Engineer: What chemical problem does this site pose? The target is a bacterial transcriptional activator domain-containing protein, and the binder is an antibody Fv.

Analyst: The site is mostly helical and mixes two characters. One part is crowded with arginines, which call for acidic partners. Beside it lie leucines, a phenylalanine and a cysteine, which call for greasy contact. A glycine-containing loop offers backbone polar groups but little side chain to grip.

Engineer: These are the sequences, each chain numbered sequentially from its first residue.
Target: MEGKNSNPAGVREAVTNTDLSPAATPQPSEAQSRVLARLLGMADRYRSEDALCQAADICFDLIENHEHSPEAGRAREHLMEIAEHYENGGQRRLARHLYERLL
Starting Fv: VH: EVQLVESGGGLVQPGGSLRLSCAASGFTSNNAEMHWVRQAPGKGLEWVAYIHPSPPFTDYADSVKGRFTISADTSKNTAYLQMNSLRAEDTAVYYCARIDSYKSGGRIIEDTYWGQGTLVTVSS VL: DIQMTQSPSSLSASVGDRVTITCRASQDVKDELAWYQQKPGKAPKLLIYSASSLQSGVPSRFSGSGSGTDFTLTISSLQPEDFATYYCQQDRSFPFTFGQGTKVEIK

Structure prediction before any mutation:
Amino acid sequence: MEGKNSNPAGVREAVTNTDLSPAATPQPSEAQSRVLARLLGMADRYRSEDALCQAADICFDLIENHEHSPEAGRAREHLMEIAEHYENGGQRRLARHLYERLL
Amino acid sequence: EVQLVESGGGLVQPGGSLRLSCAASGFTSNNAEMHWVRQAPGKGLEWVAYIHPSPPFTDYADSVKGRFTISADTSKNTAYLQMNSLRAEDTAVYYCARIDSYKSGGRIIEDTYWGQGTLVTVSS
Amino acid sequence: DIQMTQSPSSLSASVGDRVTITCRASQDVKDELAWYQQKPGKAPKLLIYSASSLQSGVPSRFSGSGSGTDFTLTISSLQPEDFATYYCQQDRSFPFTFGQGTKVEIK
Repeated sequence: MEGKNSNPAGVREAVTNTDLSPAATPQPSEAQSRVLARLLGMADRYRSEDALCQAADICFDLIENHEHSPEAGRAREHLMEIAEHYENGGQRRLARHLYERLL
Repeated sequence: EVQLVESGGGLVQPGGSLRLSCAASGFTSNNAEMHWVRQAPGKGLEWVAYIHPSPPFTDYADSVKGRFTISADTSKNTAYLQMNSLRAEDTAVYYCARIDSYKSGGRIIEDTYWGQGTLVTVSS
Repeated sequence: DIQMTQSPSSLSASVGDRVTITCRASQDVKDELAWYQQKPGKAPKLLIYSASSLQSGVPSRFSGSGSGTDFTLTISSLQPEDFATYYCQQDRSFPFTFGQGTKVEIK
């Protein structure tokens, strides 16, 4: 359980890249999926720290550049919540901008 | 006590450039929305540009897109309007406006402040 | 762009009259509609925001109503200092367009 905490036993780039044939390594979509999961985790961390601007930037990167990924779907949910936060705080024009960018 | 002061207006030939400034003083926040609104002599109001400083976001009226750029320096609590490729129809008094939005008593309040304007004349 | 059409373009009224100015949006703007007063040589002054919320310091004879596409500014009893041009503005969708203005003249 803890080992699946998105950080398998010490990432060793040199060992995995040199000793494993590129054809035997994870497929490109799987490797990309791990990178995207790490990005989403950073957005989650930023949100927990109330760094909403930074979280939103990561989420838009996921949505705009990785549109079909599961992480983009979760990023949309995060941005909806961030936009609602700005709207409830009175920054309605910013919230409207965020909503429109999500369409 | 709070004040918005526009500056940088003047006479310029068509095709020229000007940079307008809107200096805010006396405000407790440097992260407010800023707008530019213009009024040609004897005409109505026309919204020109918008900036939210953080997160950064800008937008423009179609009549100025590609020619005008709004920016902000939050450390100076100042917004700018860079106006390039000026045309005779850009002749106007340019106002800056600031909107402070906040909650009070469960309601959203939008305090809006205006400068007194700066004249831009585009003429051969 | 959302077009804002004010009616009438101008009007003349006497002190004490009830004055009504209308504003129509080409698309639904919900309640995100502001009313401004502008006197000659001065910056605009916000009267009403969010369709019906009275700005602090604005006399209670001013009121706003409506939602969606049809909005009204009402001055319940016109005063000499109300001679001005009035503008509506939608601020729901960029660009934040103004109506063409309504000039109110005192007879």

Analyst: Everything here is computed: both the structures and the verdicts on each mutation come from a prediction model, and no experiment has confirmed them. The starting design is the first template. In it, VH Glu33 and Glu110 and VL Glu32 and Asp91 form salt bridges with target Arg92 or Arg93, while CDR-H2 covers target Leu94 and Cys53.

Engineer: The first trial is VH F57L, in CDR-H2. What happens?

Analyst: It is expected to leave affinity about where it was, so the template stays. Phe57 packs against target His97; Leu57 still does, and also touches Leu94 and Leu98. Probably either greasy side chain suits this patch.

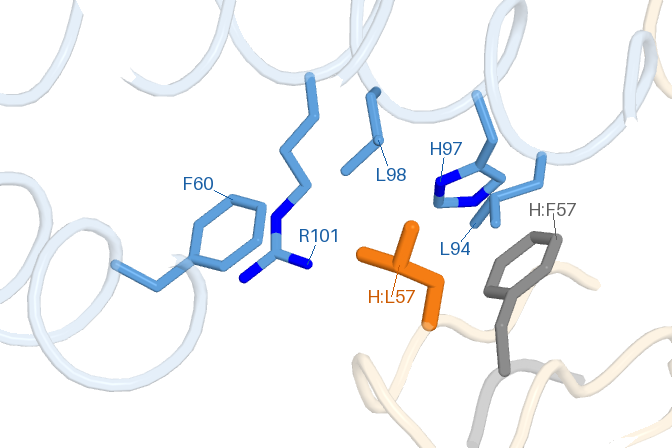
VH F57L, with the old side chain in gray, the new one in orange and target residues, including Leu94, His97 and Leu98, in blue. In every panel, a dashed line is a polar contact in that particular model; only those that persist from model to model count as bonds in the text.

Engineer: Next, two CDR-H3 mutations together: VH K103M + E110S.

Analyst: The modelled interaction gets weaker, and the template is unchanged. Lys103 makes only slight contact with target Asn88 and Gly89, but Glu110 has salt bridges with Arg92 and Arg93. The model cannot place either new side chain with confidence. Serine has no charge to offer those arginines, a likely part of the loss, though the pair cannot be separated.

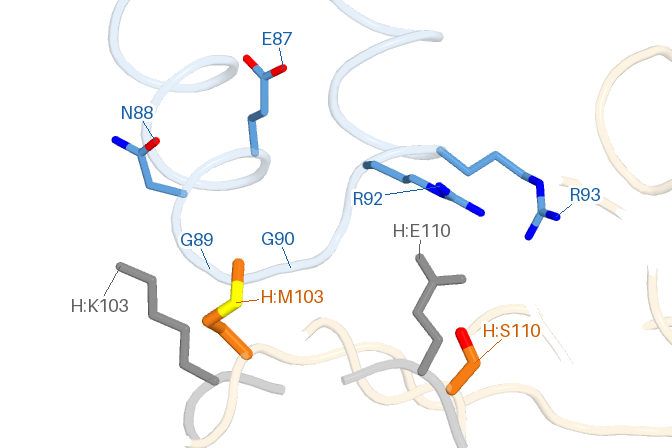
VH K103M + E110S, drawn with target residues including Asn88, Gly89, Arg92 and Arg93.

Engineer: Then two in CDR-H2: VH H52Y + P55F.

Analyst: This pair is expected to enhance affinity and becomes the template. His52 packs on target Leu94 and hydrogen-bonds to Gln91; Tyr52 packs on Leu94 and Arg93, and its side chain hydrogen-bonds to the backbone of Leu94. Pro55 touches Cys53 and Leu94, whereas Phe55 reaches Ala56 and Tyr86 as well. The larger aromatic surface may explain the gain, but which mutation matters more is unknown.

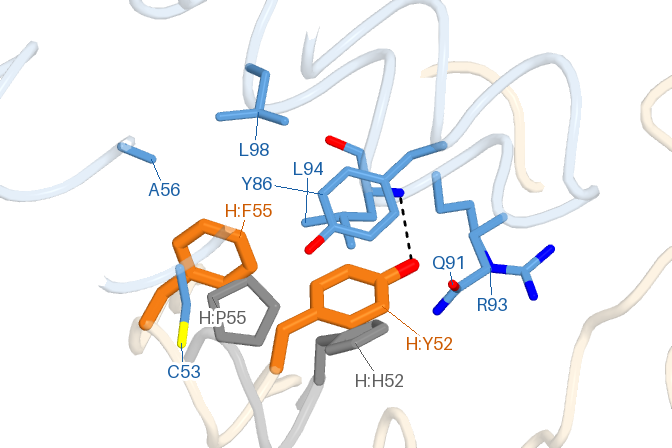
VH H52Y + P55F, drawn with target residues including Cys53, Ala56, Tyr86, Arg93 and Leu94.

Engineer: On that template, VL F96M in CDR-L3?

Analyst: Little changes in the prediction, and the template stays. Phe96 packs on target Arg93, and so does Met96. Both are sizeable nonpolar side chains, which may be all this spot asks for.

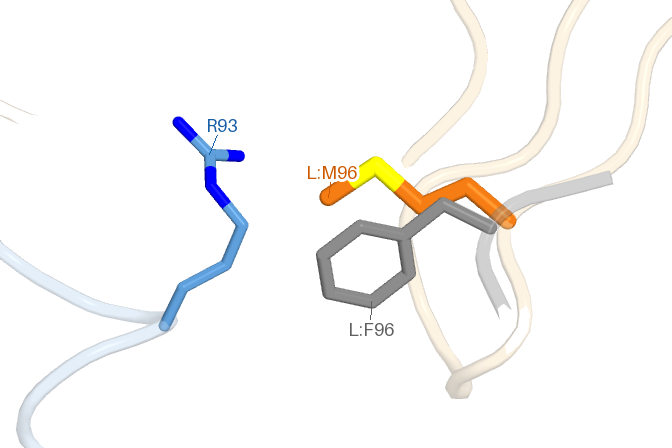
VL F96M beside target Arg93.

Engineer: And VH E33P, in CDR-H1?

Analyst: Affinity is expected to fall, so the mutation is dropped. Glu33 packs on target Arg93 and forms a salt bridge with it; Pro33 has no steady contact. Tyr52 also loses its contact with Arg93 and its hydrogen bond to Leu94. New polar contacts from VL Asp31 and Ser50 to Arg92 do not make up for this. Losing a negative charge beside an arginine is the likely cause.

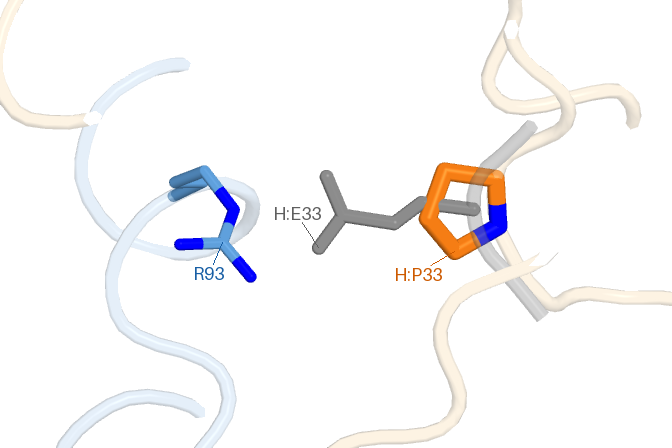
VH E33P beside target Arg93.

Engineer: Back to CDR-H3, with VH S101N + K103L.

Analyst: The modelled interaction gets much weaker, and the template holds. Ser101 packs on target Gln91 and hydrogen-bonds to Arg93; Asn101 keeps only the packing. The Lys103 side chain hydrogen-bonds to the backbone of Asn88, and its own backbone pairs with that of Gly89. Leu103 has just a faint touch there. Leucine cannot hydrogen-bond through its side chain, which probably hurts, but the two mutations' shares are not separable.

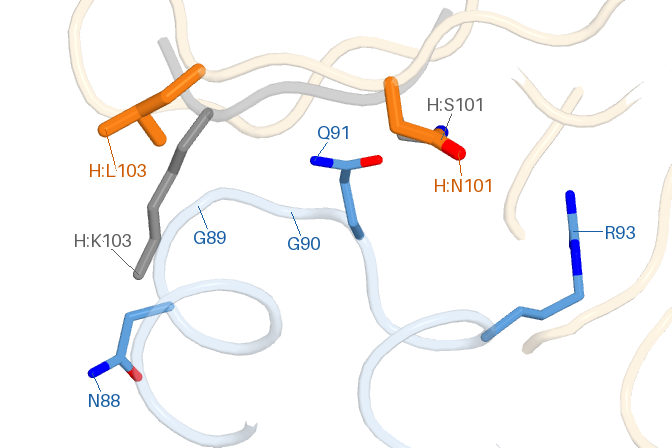
VH S101N + K103L, drawn with target residues including Asn88, Gly89, Gln91 and Arg93.

Engineer: What about VL D91Y, in CDR-L3?

Analyst: No real shift is predicted, so the template remains. Asp91 has salt bridges with target Arg92 and Arg93 and a backbone hydrogen bond to Arg92; Tyr91 instead packs on Arg93. VL Asp31 picks up a salt bridge with Arg92 as VL Glu32 loses its own. Other acids nearby may soften the loss of this one.

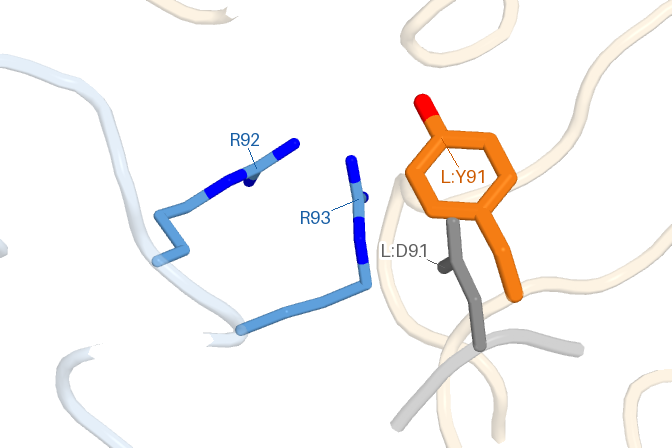
VL D91Y beside target Arg92 and Arg93.

Engineer: Now VH K103Y on its own.

Analyst: This is expected to reduce affinity sharply, and it is not kept. Lys103 gives up its hydrogen bonds to the backbones of target Asn88 and Gly89, and the model finds no confident position for Tyr103. The bulky ring may fit poorly where lysine's slim chain does well.

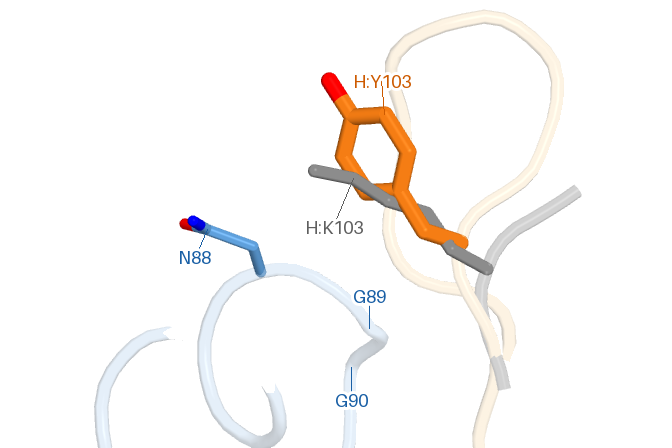
VH K103Y, drawn with target Asn88, Gly89 and Gly90.

Engineer: Then VH P56G, in CDR-H2?

Analyst: The modelled interaction gets stronger, and this becomes the template. Yet neither Pro56 nor Gly56 steadily touches the target. Around it, Tyr52 swaps its contacts with Arg93 and the Leu94 backbone for a hydrogen bond to Gln91, Phe55 gains Leu98, and Tyr50 loses a hydrogen bond to His97. These mixed changes don't explain the gain; glycine's greater flexibility may help the loop settle.

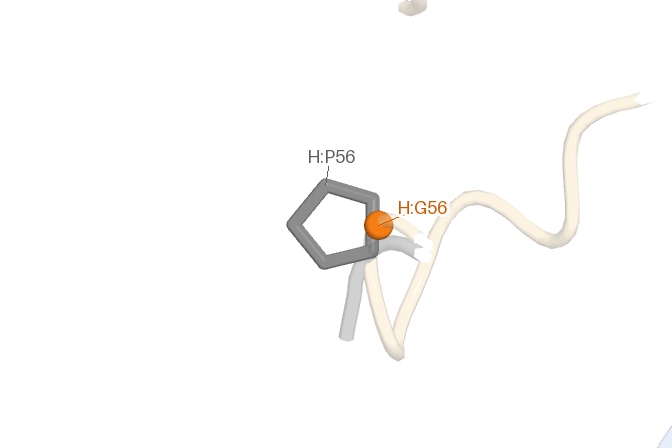
VH P56G, where no target residue is close enough to be drawn.

Engineer: With Gly56 in place, VH Y102G in CDR-H3?

Analyst: Predicted affinity stays about level, and so does the template. Tyr102 only grazes target Gly89 and Gly90, as does Gly102. Glu110 loses its salt bridge with Arg92, without a clear penalty. A side chain that makes so little contact is probably cheap to remove.

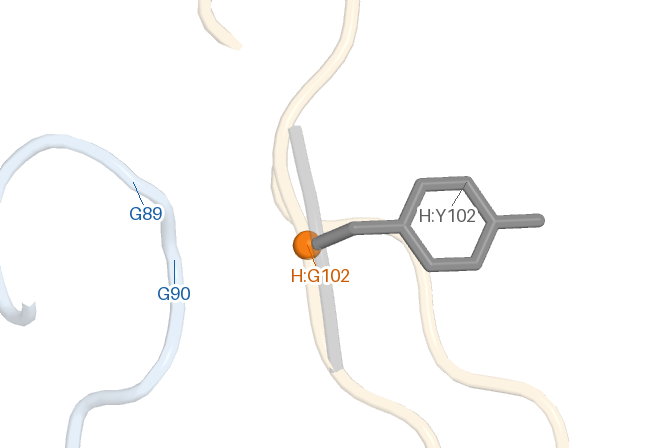
VH Y102G beside target Gly89 and Gly90.

Engineer: Next, one mutation in each chain: VH F57W + VL F94T.

Analyst: The pair is expected to reduce affinity, so neither is carried forward. Trp57 keeps target Leu94, His97 and Leu98 but loses Phe60. VL Phe94 lightly touches His97, and Thr94 has no steady contact. Phe55 also loses Ala56 and Leu98. Less greasy contact is a plausible reason, but the pair leaves open which mutation is to blame.

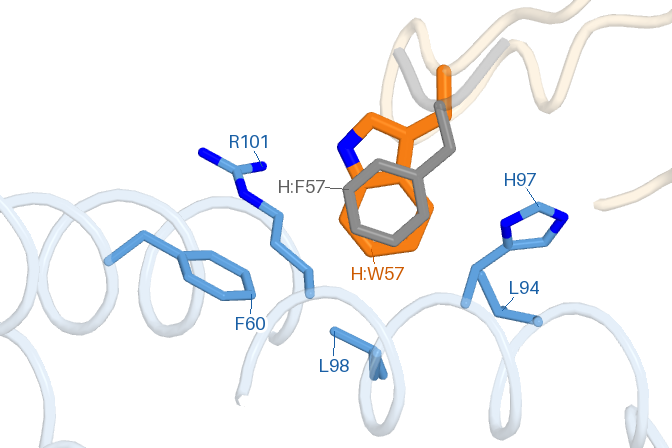
VH F57W from this pair, drawn with target residues including Phe60, Leu94, His97 and Leu98.

Engineer: And VH F55P + S101N?

Analyst: Weaker again in the model, and the template stands. Phe55 packs on target Cys53, Ala56, Tyr86, Leu94 and Leu98; Pro55 reaches only Leu52 and Cys53. Asn101 gains hydrogen bonds to Gln91 and the backbone of Gly90 but loses Ser101's bond to Arg93. The smaller proline covers less of the greasy patch, a likely contributor, though the mutations come together.

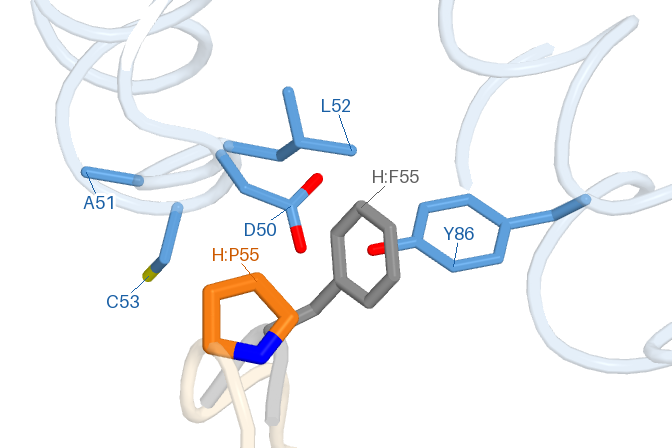
VH F55P from this pair, with the old binder laid onto the new pose and target residues including Leu52, Cys53 and Tyr86.

Engineer: Trp57 returns with a different partner: VH F57W + T58G.

Analyst: This time affinity is predicted to hold roughly steady, and the template does not change. Trp57 keeps all of Phe57's contacts, with target Phe60, Leu94, His97 and Leu98, and adds Arg101. Thr58 gives up a faint touch on His97. Elsewhere, Glu33 no longer packs on Arg93 and Phe55 loses Ala56, which may offset the extra aromatic surface.

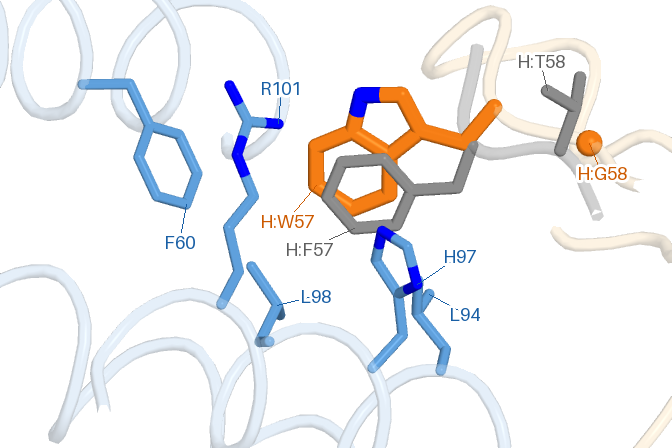
VH F57W + T58G, drawn with target residues including Phe60, Leu94, His97 and Arg101.

Engineer: What does VL F94K do, in CDR-L3?

Analyst: It is expected to enhance affinity, and it joins the template. Phe94 barely meets target His97, while Lys94 hydrogen-bonds to His97 and forms a salt bridge with Glu100. Tyr50 regains its hydrogen bond to His97, and Tyr52 returns to Arg93 and the Leu94 backbone. A positive charge facing a glutamate is the likely benefit.

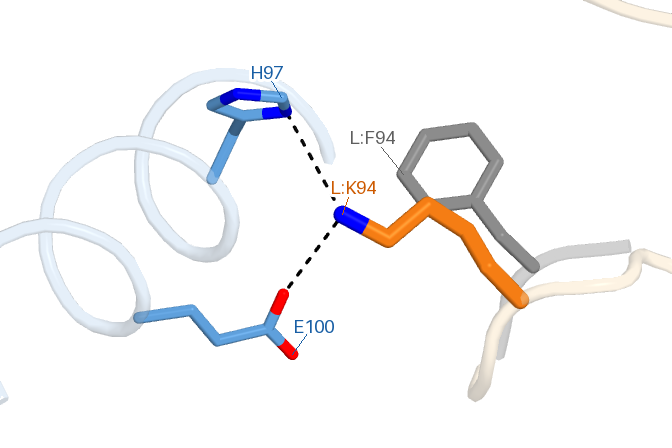
VL F94K beside target His97 and Glu100.

Engineer: And VH Y52I + S54G, in CDR-H2?

Analyst: The prediction barely moves, so the template is kept. Tyr52 packs on target Arg93 and Leu94 and hydrogen-bonds to the Leu94 backbone; Ile52 keeps only Leu94. Ser54 and Gly54 both just brush Cys53. Asn31 gains contacts with Gln91 and Leu94, which may compensate.

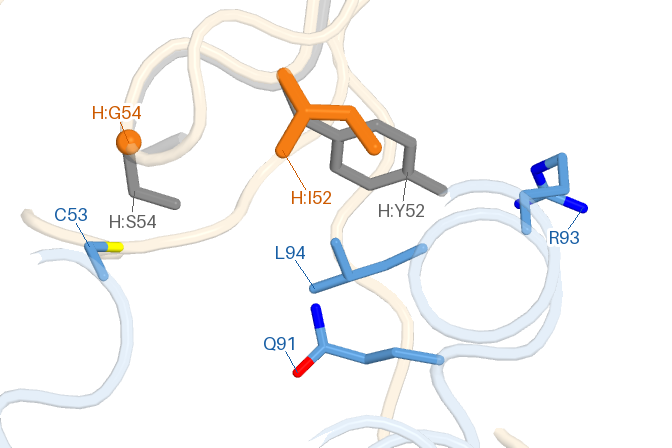
VH Y52I + S54G, drawn with target Cys53, Gln91, Arg93 and Leu94.

Engineer: Which design stands at the end?

Analyst: The template carrying VH H52Y + P55F + P56G and VL F94K. It is predicted to bind far more strongly than the start, with moderate confidence in the modelled interface.
Final Fv: VH: EVQLVESGGGLVQPGGSLRLSCAASGFTSNNAEMHWVRQAPGKGLEWVAYIYPSFGFTDYADSVKGRFTISADTSKNTAYLQMNSLRAEDTAVYYCARIDSYKSGGRIIEDTYWGQGTLVTVSS VL: DIQMTQSPSSLSASVGDRVTITCRASQDVKDELAWYQQKPGKAPKLLIYSASSLQSGVPSRFSGSGSGTDFTLTISSLQPEDFATYYCQQDRSKPFTFGQGTKVEIK

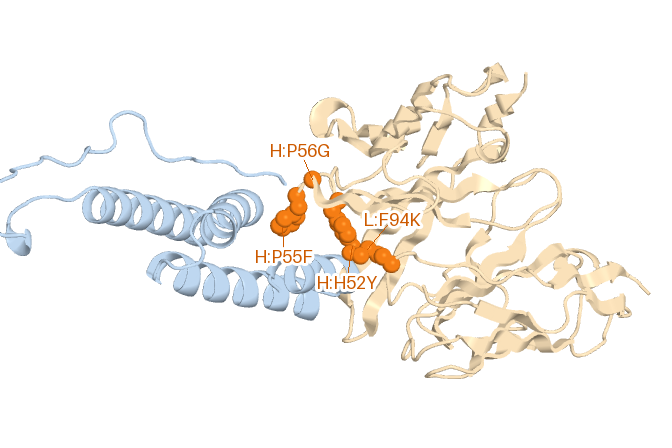
The whole final complex, with the target in pale blue, the binder in pale orange and the side chains that differ from the start as orange spheres.

Engineer: So what does this target want from a binder?

Analyst: The predictions favor acids against the arginines. VH Glu33 is the clearest case, since proline there weakens the model. Glu110 probably matters too, though it is tested only alongside Lys103. VL Asp91 is more forgiving, as tyrosine does about as well.

Lysine suits VH 103, beside the glycine loop: tyrosine alone is far worse, and the pairs that replace it with leucine or methionine also lose. At VL 94, lysine beats phenylalanine, so a positive charge belongs near Glu100 rather than among the arginines. VL Arg92 sits close to target Arg96, a like-charge pairing that no trial tests.

For the greasy patch, a large aromatic at VH 55 looks best, although both trials there change a second residue. VH 57 accepts leucine, and tryptophan gives mixed results depending on its partner. Tyrosine at VH 52 arrives with a gain, but isoleucine nearly matches it in a pair, so it isn't clearly essential. VL 96 takes phenylalanine or methionine, and VH 102 tolerates glycine.

At VH 56, glycine is favored over proline for reasons the contacts don't show. What to avoid, on these predictions, is proline at VH 33, the loss of Lys103, and probably a small side chain at VH 55.